# Nanobody edits against an Omnitrophota endonuclease

Target, an endonuclease (or possibly one domain of it) from an unclassified Candidatus Omnitrophota bacterium: MASWVVYIIEKRGHYYAGMTTDLPHRLRQHQVAVAKYAEAQPSRHAAAQRERQIKGWSRAKKERLWTAGGR

Starting nanobody: DVQLQASGGGSVQAGGSLRLSCVASQNISSFGSFGWYRQVPGSQRERVALIAYDYTQYAGSVEGRFTISRDNAKNSIYLQMNNLKPEDSAVYYCRAYGSGSYWGQGTQVTVSS

Modelled complex:
């Protein structure tokens, strides 16, 4: 059973969302040490929907995932 | 809605250990990830640990000393804190991520030198 994870990384001040079944490997491909955020999803389809949703968010809304900001 | 109950805080001397627990009112398998945060007076909460399935990630200041884990059977998330330092003193909060974000009540950790 695949373990889908949706993640956000930062590169040069910009956030990028993606999805993978092997986050450590994907982070190495992106040449980043850590993700800003990661969450499990129950299927490839759910992960894809969540990734599209997150990509549509403002910078501030994305940041609420790993900061205490946002009410 | 979802309620998270954090516990396990207390006072300990530097070098000691504590284990924080966070019990959810709903099945924790329904959440995509969990985090532990801490806050000192006058600062914003900072994330110290994140878990999503088997993926774990830590703030640099606690890496190698703190371990986040989950136990689906007990509906609980844990933070094992070893080799505690005075700068780890804070109120600790757990946070669950699903369709929304939910916070537990804080539990105080005080580390004396």
């Amino acid at each position: 059973m695949a373990s889908w994870v949706v993640y956000i990384i930062e590169k040069r001040g910009h956030y990028y969302a993606g999805m993978t079944t092997d986050l450590p490997h994907r982070l190495r491909q992106h040449q980043v040490a850590v993700a800003k955020y990661a969450e499990a999803q129950p299927s490839r389809h759910a992960a894809a929907q969540r990734e599209r949703q997150i990509k549509g968010w403002s910078r501030a809304k994305k940041e609420r995932l790993w900061t205490a900001g946002g009410r | 809605d979802v309620q998270l109950q954090a516990s396990g805080g207390g006072s300990v001397q530097a070098g000691g250990s504590l284990r924080l627990s966070c019990v959810a009112s709903q099945n924790i398998s329904s959440f995509g990830s969990f985090g532990w945060y801490r806050q000192v007076p006058g600062s914003q909460r900072e994330r110290v640990a994140l878990i999503a399935y088997d993926y774990t990630q830590y703030a640099g200041s606690v890496e190698g000393r703190f371990t986040i884990s989950r136990d689906n059977a007990k509906n609980s998330i844990y933070l094992q804190m070893n080799n505690l330092k005075p700068e780890d003193s804070a109120v600790y909060y757990c946070r669950a991520y699903g369709s929304g974000s939910y916070w537990g009540q804080g539990t105080q950790v005080t580390v004396s030198s």

The site centres on a target strand running from Lys36 to Ala40, which the nanobody's CDR1 and CDR2 loops contact. CDR2 also reaches a hydrophobic helical patch formed by target Leu23, Pro24 and Leu27. CDR3 and the framework meet target Arg64 to Ala68, where a helix runs into a loop. Numbering is sequential along each chain and follows no antibody scheme.

All structures are predictions, and every binding outcome is inferred from them without measurement. Each mutant is built on, and compared with, the current lead, which is initially the starting nanobody.

## Gly32→His

Gly32→His in CDR1 leaves predicted affinity about the same. Glycine's backbone pairs with that of target Ala40. Histidine keeps this pairing, adds another hydrogen bond to the same backbone and rests against target Glu39. The position evidently has room for a side chain, but the edit is not kept.

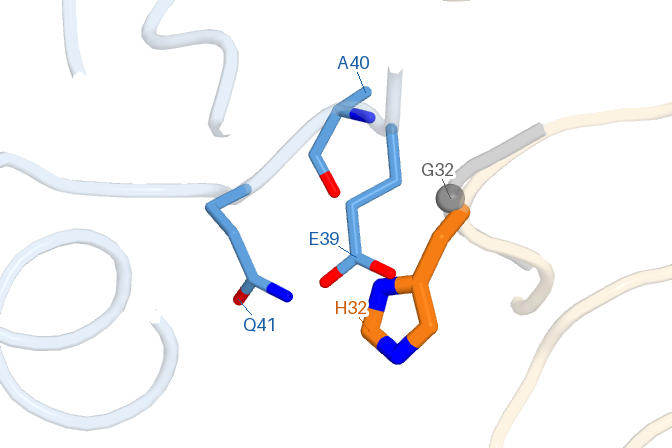
Gly32→His beside target Glu39, Ala40 and Gln41; in close-ups the old side chain is gray, the new one orange and target residues blue. Dashes in these pictures mark polar contacts in a single prediction; the description keeps to bonds found in a majority of the models.

## Tyr97→Phe

With Tyr97→Phe in CDR3, predicted affinity decreases. The ring still lies against target Tyr37 and Leu65, but the hydrogen bond to the Leu65 backbone disappears, as does binder Arg95's bond to target Thr67. New CDR2 and framework contacts do not compensate. A ring without its hydroxyl may be a poor match for this spot.

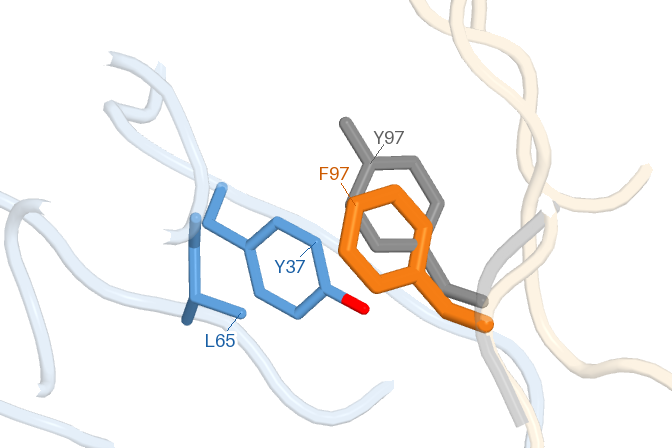
Tyr97→Phe with target Tyr37 and Leu65.

## Tyr53→Leu

Tyr53→Leu in CDR2 makes little difference to predicted affinity, and the current lead stands. Leucine touches target Ser3 and Ala40 as tyrosine does, but cannot hydrogen-bond to the target Gln41 backbone. That bond therefore appears dispensable.

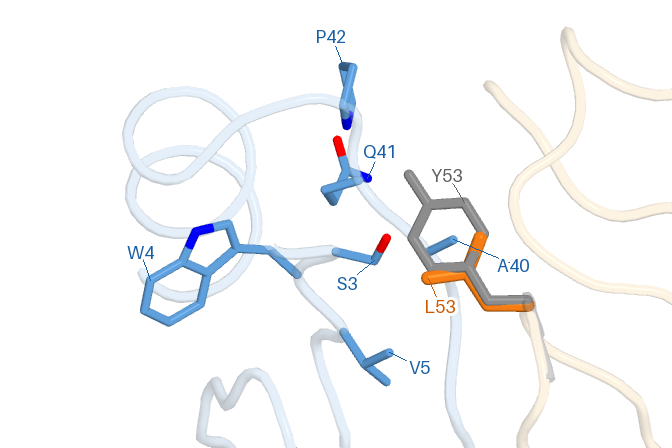
Tyr53→Leu near target Ser3, Ala40 and Gln41.

## Ile28→Leu + Tyr55→Phe

Predicted affinity increases with Ile28→Leu + Tyr55→Phe, and this mutant becomes the current lead. Binder position 28 in CDR1 has no lasting target contact in either form. In CDR2, Phe55 retains tyrosine's contacts with target Leu23, Pro24, Leu27 and Ala38, while binder Gln57 now also packs against target Ala35. Removing a hydroxyl plausibly suits such a nonpolar patch, although the effects of the two edits cannot be separated.

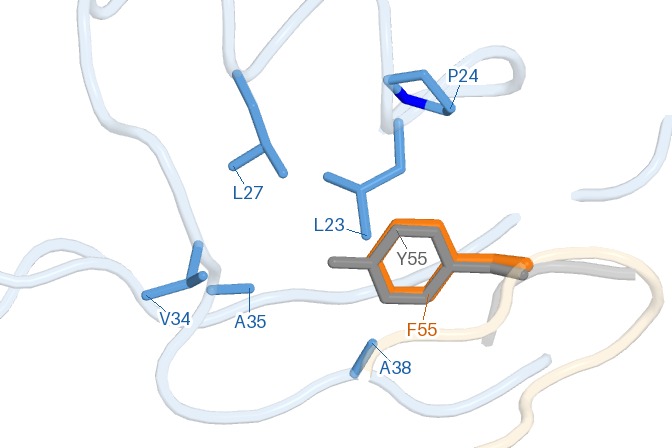
Tyr55→Phe among target Leu23, Pro24, Leu27 and Ala38.

## Tyr53→Gly

Tyr53→Gly increases predicted affinity and is carried forward. The packing against target Ser3 and the bond to target Gln41 are gone, and glycine only grazes target Ala40. Contacts do not explain the gain. Glycine may allow CDR2 a backbone shape that is less accessible to other residues.

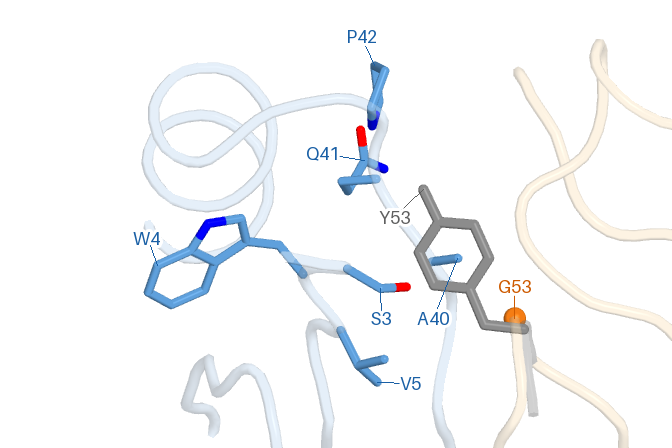
Tyr53→Gly near target Ser3, Ala40 and Gln41.

## Ser33→Asn

After Ser33→Asn in CDR1, predicted affinity holds steady, and serine is retained. Asparagine reproduces serine's hydrogen bonds to target Tyr37 and the Ala38 backbone but loses the contact with target Glu39. CDR3 also gives up bonds to target Leu65 and Thr67. A compact, neutral polar group seems sufficient here.

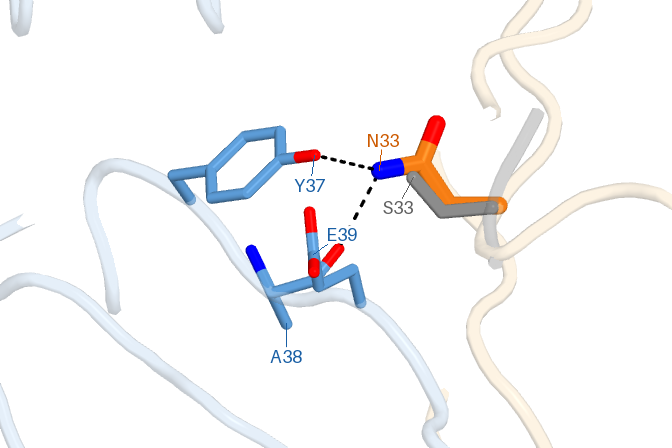
Ser33→Asn beside target Tyr37, Ala38 and Glu39.

## Ala52→Ile

Ala52→Ile in CDR2 causes a large decrease in predicted affinity, and the complex can no longer be modelled reliably. Alanine's methyl group sits directly against target Ala38 and Glu39. A larger, branched side chain probably cannot fit without pushing the loop off the strand.

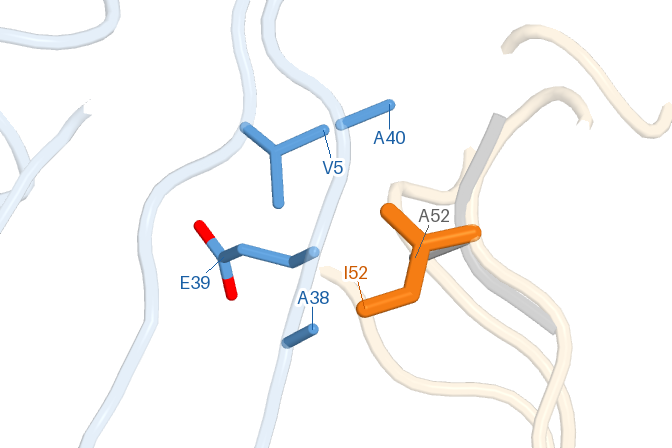
Ala52→Ile laid onto the earlier design's pose, with target Val5, Ala38, Glu39 and Ala40.

## Arg95→Trp

Predicted affinity is essentially unchanged by Arg95→Trp in CDR3, which is not adopted. Arginine donates hydrogen bonds to the backbone of target Arg64 and Thr67. Tryptophan instead leans on target Tyr37, which loses its packing with binder Leu50 and Tyr97 and its hydrogen bond to binder Ser33. The new nonpolar contacts may roughly offset these losses.

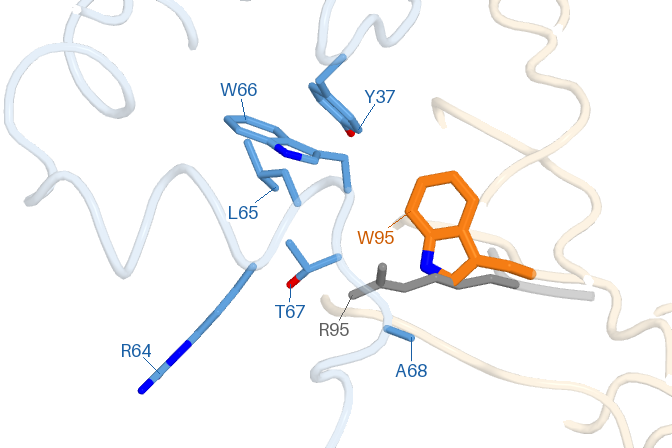
Arg95→Trp with target Tyr37 and Arg64 to Ala68.

## Gly32→Ala + Tyr97→Phe

Gly32→Ala + Tyr97→Phe decreases predicted affinity. Binder Ala32 preserves the backbone pairing with target Ala40 and adds contact with target Glu39, while binder Phe97 again lacks the bond to target Leu65. The earlier result for Tyr97→Phe alone suggests that it could account for the decrease, leaving alanine's effect unresolved.

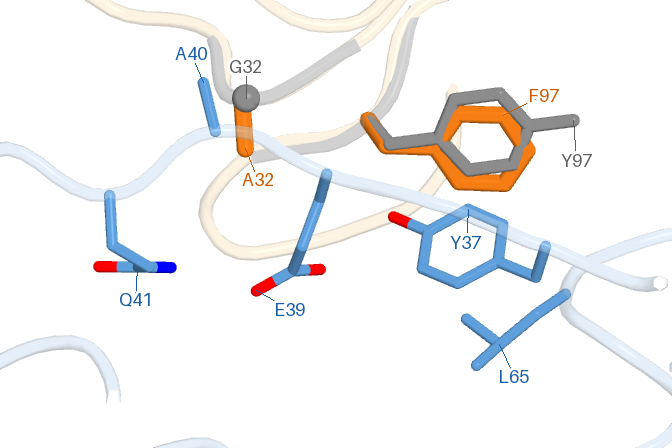
Gly32→Ala + Tyr97→Phe with target Tyr37, Glu39, Ala40 and Leu65.

## Gly32→Asp

Under Gly32→Asp, predicted affinity decreases sharply. The backbone pairing with target Ala40 survives, but the new carboxylate lies close to that of target Glu39. Because the larger histidine is tolerated here, charge repulsion is a likelier cause than crowding.

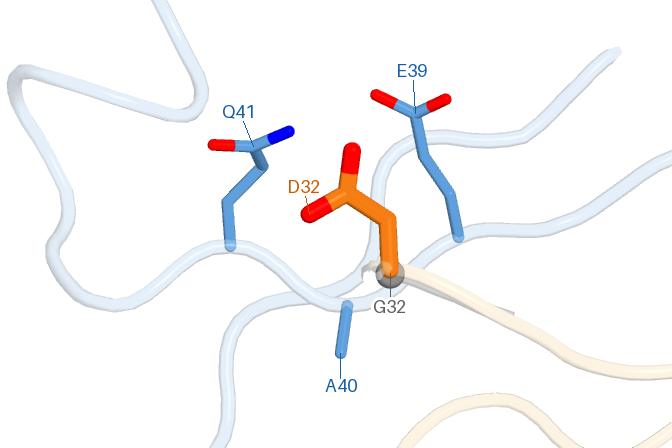
Gly32→Asp beside target Glu39, Ala40 and Gln41.

## Ser33→Val

Ser33→Val decreases predicted affinity steeply and yields no dependable model of the complex. Valine's side chain cannot form the hydrogen bonds that serine and asparagine make to target Tyr37 and the Ala38 backbone. Its branching may also crowd the strand.

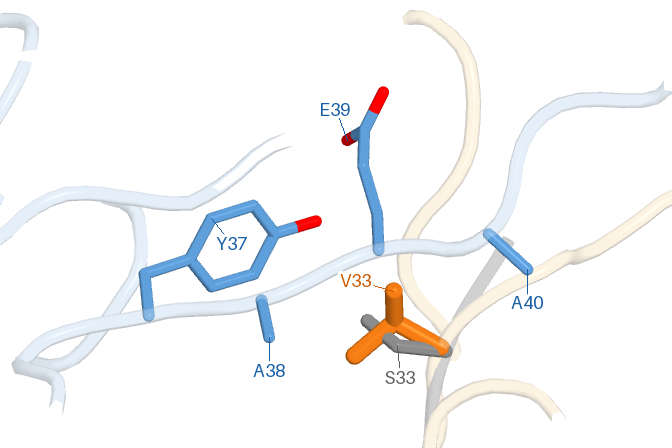
Ser33→Val laid onto the earlier design's pose, with target Tyr37 to Ala40.

## Gln57→Val

A large decrease in predicted affinity follows Gln57→Val in CDR2. Glutamine lies along target Val34 and Ala35 and hydrogen-bonds to the Ala35 backbone, whereas the shorter, nonpolar valine hardly reaches either. Binder Phe55 also shifts from target Leu27 and Ala38 toward Val5 and Asp22, suggesting that glutamine helps position the loop.

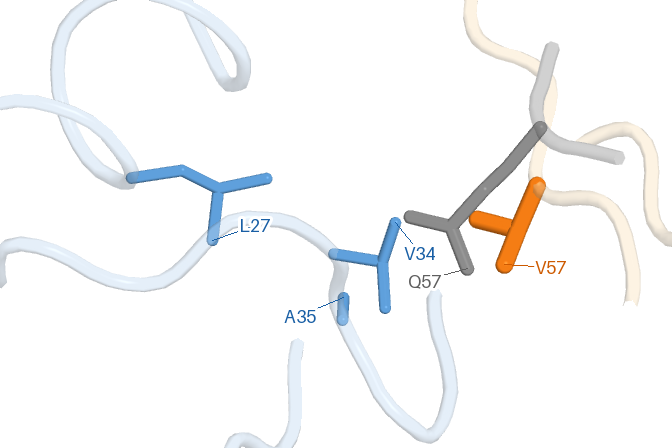
Gln57→Val near target Leu27, Val34 and Ala35.

## Phe55→Leu

With Phe55→Leu, predicted affinity decreases markedly. Leucine still meets target Leu23 and Pro24 but loses Leu27 and Ala38, and binder Leu50 parts from target Tyr37. Hydrophobicity alone appears insufficient, as spanning the helix and the strand seems to take a large ring.

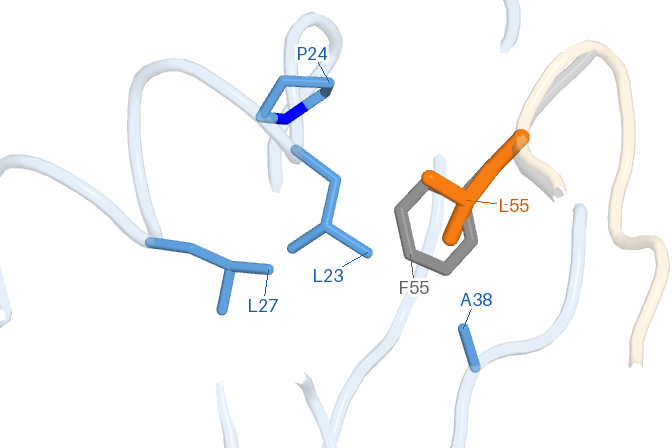
Phe55→Leu among target Leu23, Pro24, Leu27 and Ala38.

## Gln57→Met

Gln57→Met decreases predicted affinity. Methionine touches target Ala35 and Tyr37 but loses Val34 and the bond to the Ala35 backbone. The binder's own Tyr37, in the framework, also loses a hydrogen bond to the target Trp66 backbone. Methionine's length may explain why it fares better than valine, but it lacks glutamine's amide.

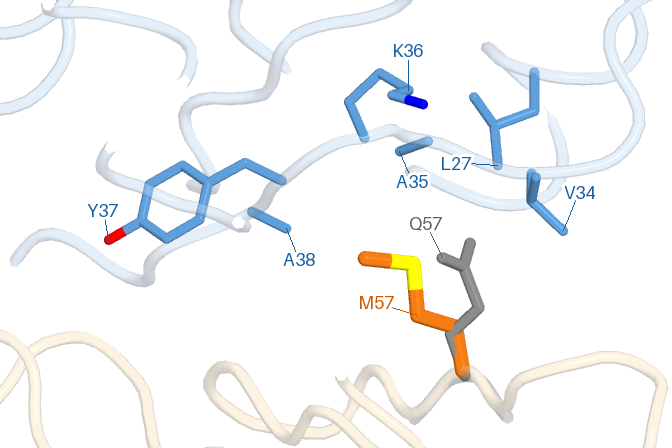
Gln57→Met with target Val34, Ala35 and Tyr37.

## Ser33→Asp

Predicted affinity decreases greatly with Ser33→Asp, and the binder's placement becomes uncertain. Aspartate is close in shape to the tolerated asparagine, so charge is the probable problem. It would sit near target Glu39, and its carboxylate cannot replace serine's hydroxyl as a hydrogen-bond donor.

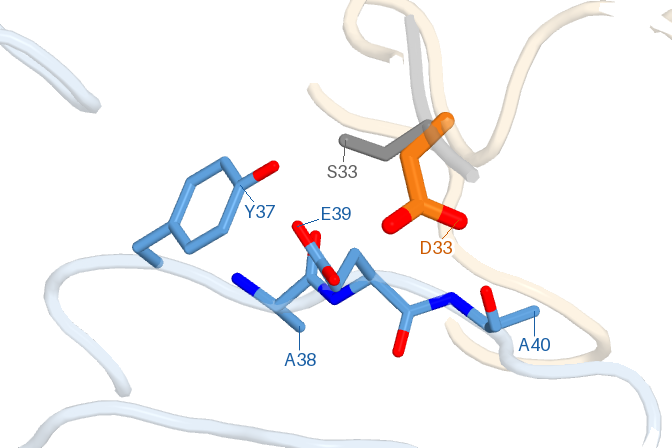
Ser33→Asp laid onto the earlier design's pose, with target Tyr37 to Ala40.

## Gly53→Lys

Gly53→Lys produces a substantial decrease in predicted affinity. Glycine's faint contact with target Ala40 gives way to packing against target Ser3, which does not itself explain the result. Lysine may forfeit glycine's backbone freedom while adding a charge with no partner.

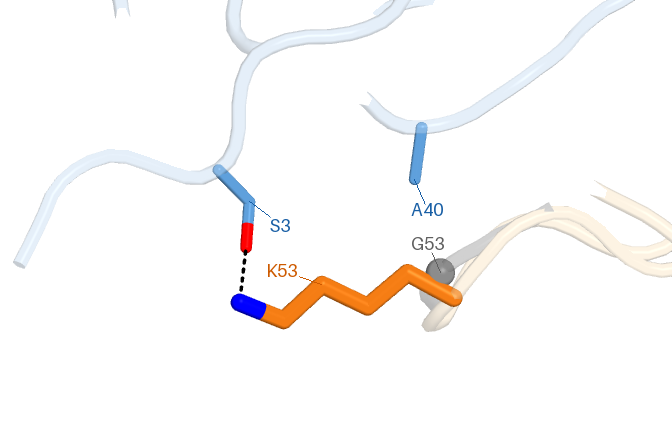
Gly53→Lys with target Ser3 and Ala40.

## Phe55→His + Gln57→Leu

For Phe55→His + Gln57→Leu, predicted affinity decreases by a wide margin. Binder His55 keeps target Leu23 but trades Pro24, Leu27 and Ala38 for Val5 and Asp22. Binder Leu57 touches target Ala35 without hydrogen-bonding to it, and binder Tyr97 loses its packing against target Leu65. Either the smaller, more polar ring or the missing amide could be responsible.

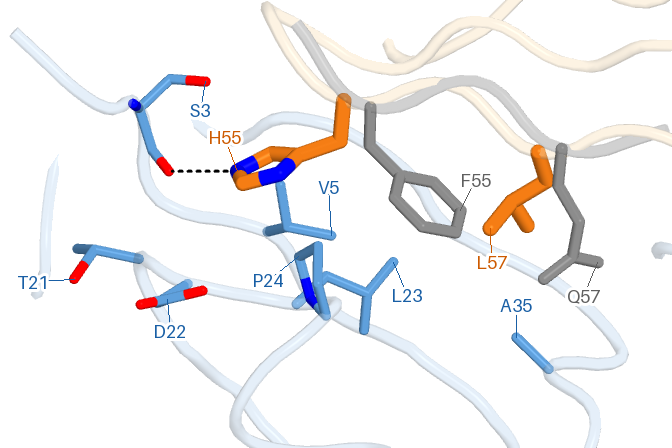
Phe55→His + Gln57→Leu with target Val5, Asp22, Leu23, Pro24 and Ala35.

## Arg95→Ser + Gly98→Ala

Arg95→Ser + Gly98→Ala in CDR3 decreases predicted affinity. Serine makes no persistent target contact, replacing neither arginine's bonds nor the packing seen with tryptophan. Binder Ala98, like glycine, only brushes target Arg50, and binder Tyr97 loses its bond to target Leu65. The short serine is a plausible cause, but neither edit is tested alone.

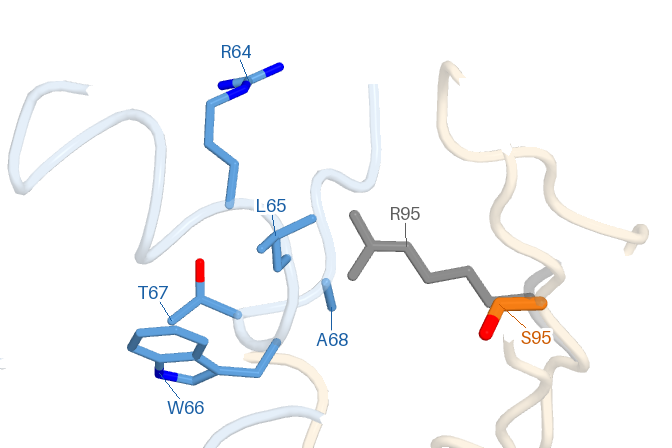
Arg95→Ser with target Arg64 to Ala68.

## Tyr97→Thr

With Tyr97→Thr, predicted affinity increases, and the mutant becomes the current lead. Threonine still touches target Tyr37 but gives up both the packing and the hydrogen bond with target Leu65. Binder Ser33 now packs against target Tyr37 instead of bonding to it, and binder Leu50 loses contact with that residue.

These changes do not explain the gain, but they show that position 97 need not bond to Leu65. A smaller residue may let CDR3 settle better, a benefit that phenylalanine would not offer.

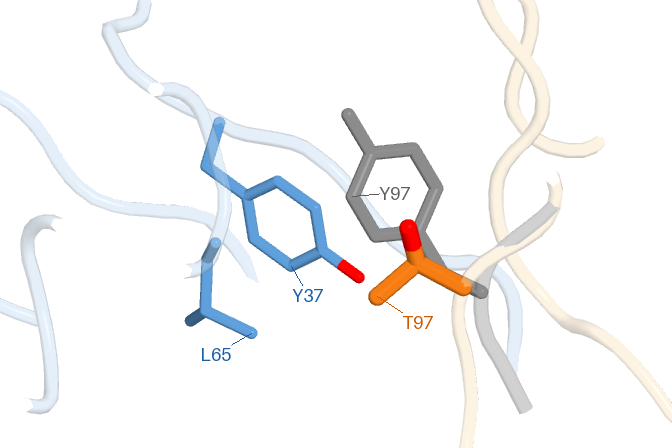
Tyr97→Thr with target Tyr37 and Leu65.

## Final design

The best design overall carries Ile28→Leu + Tyr53→Gly + Tyr55→Phe + Tyr97→Thr. Its predicted affinity is far higher than that of the starting nanobody, and its interface is modelled with confidence.

Final sequence: DVQLQASGGGSVQAGGSLRLSCVASQNLSSFGSFGWYRQVPGSQRERVALIAGDFTQYAGSVEGRFTISRDNAKNSIYLQMNNLKPEDSAVYYCRATGSGSYWGQGTQVTVSS

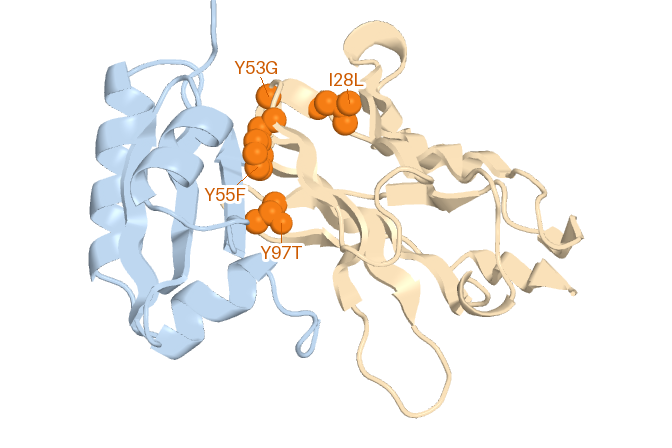
The final complex, with the target pale blue, the binder pale orange and side chains that differ from the start shown as orange spheres.

## What the target wants from a binder

Along the target's central strand, the predictions favor a close fit and uncharged side chains. Binder Gly32 pairs with the Ala40 backbone, and binder Ala52 fits snugly against Ala38 and Glu39. Binder position 33 suits a neutral hydrogen-bond donor, serine or asparagine, for the Ala38 backbone. The residues to avoid are aspartate at 32 or 33, near target Glu39, and branched hydrophobic side chains at 33 or 52.

At the target's Leu23, Pro24 and Leu27 patch, the predictions favor a large aromatic ring such as binder Phe55 over leucine. It is supported by binder Gln57, whose bond to the target Ala35 backbone no tested nonpolar residue replaces. Binder position 53 does best as glycine and poorly as lysine.

In CDR3, binder position 95 appears to need a side chain large enough to reach the target. In the final model, arginine there bonds to the backbone of target Arg64, Leu65 and Thr67, while the framework also holds target Lys36, Trp66 and Ala68. Binder position 97, against target Tyr37, favors threonine over either tyrosine or phenylalanine. At both 53 and 97, the predictions prefer the smaller residue even though it touches less of the target.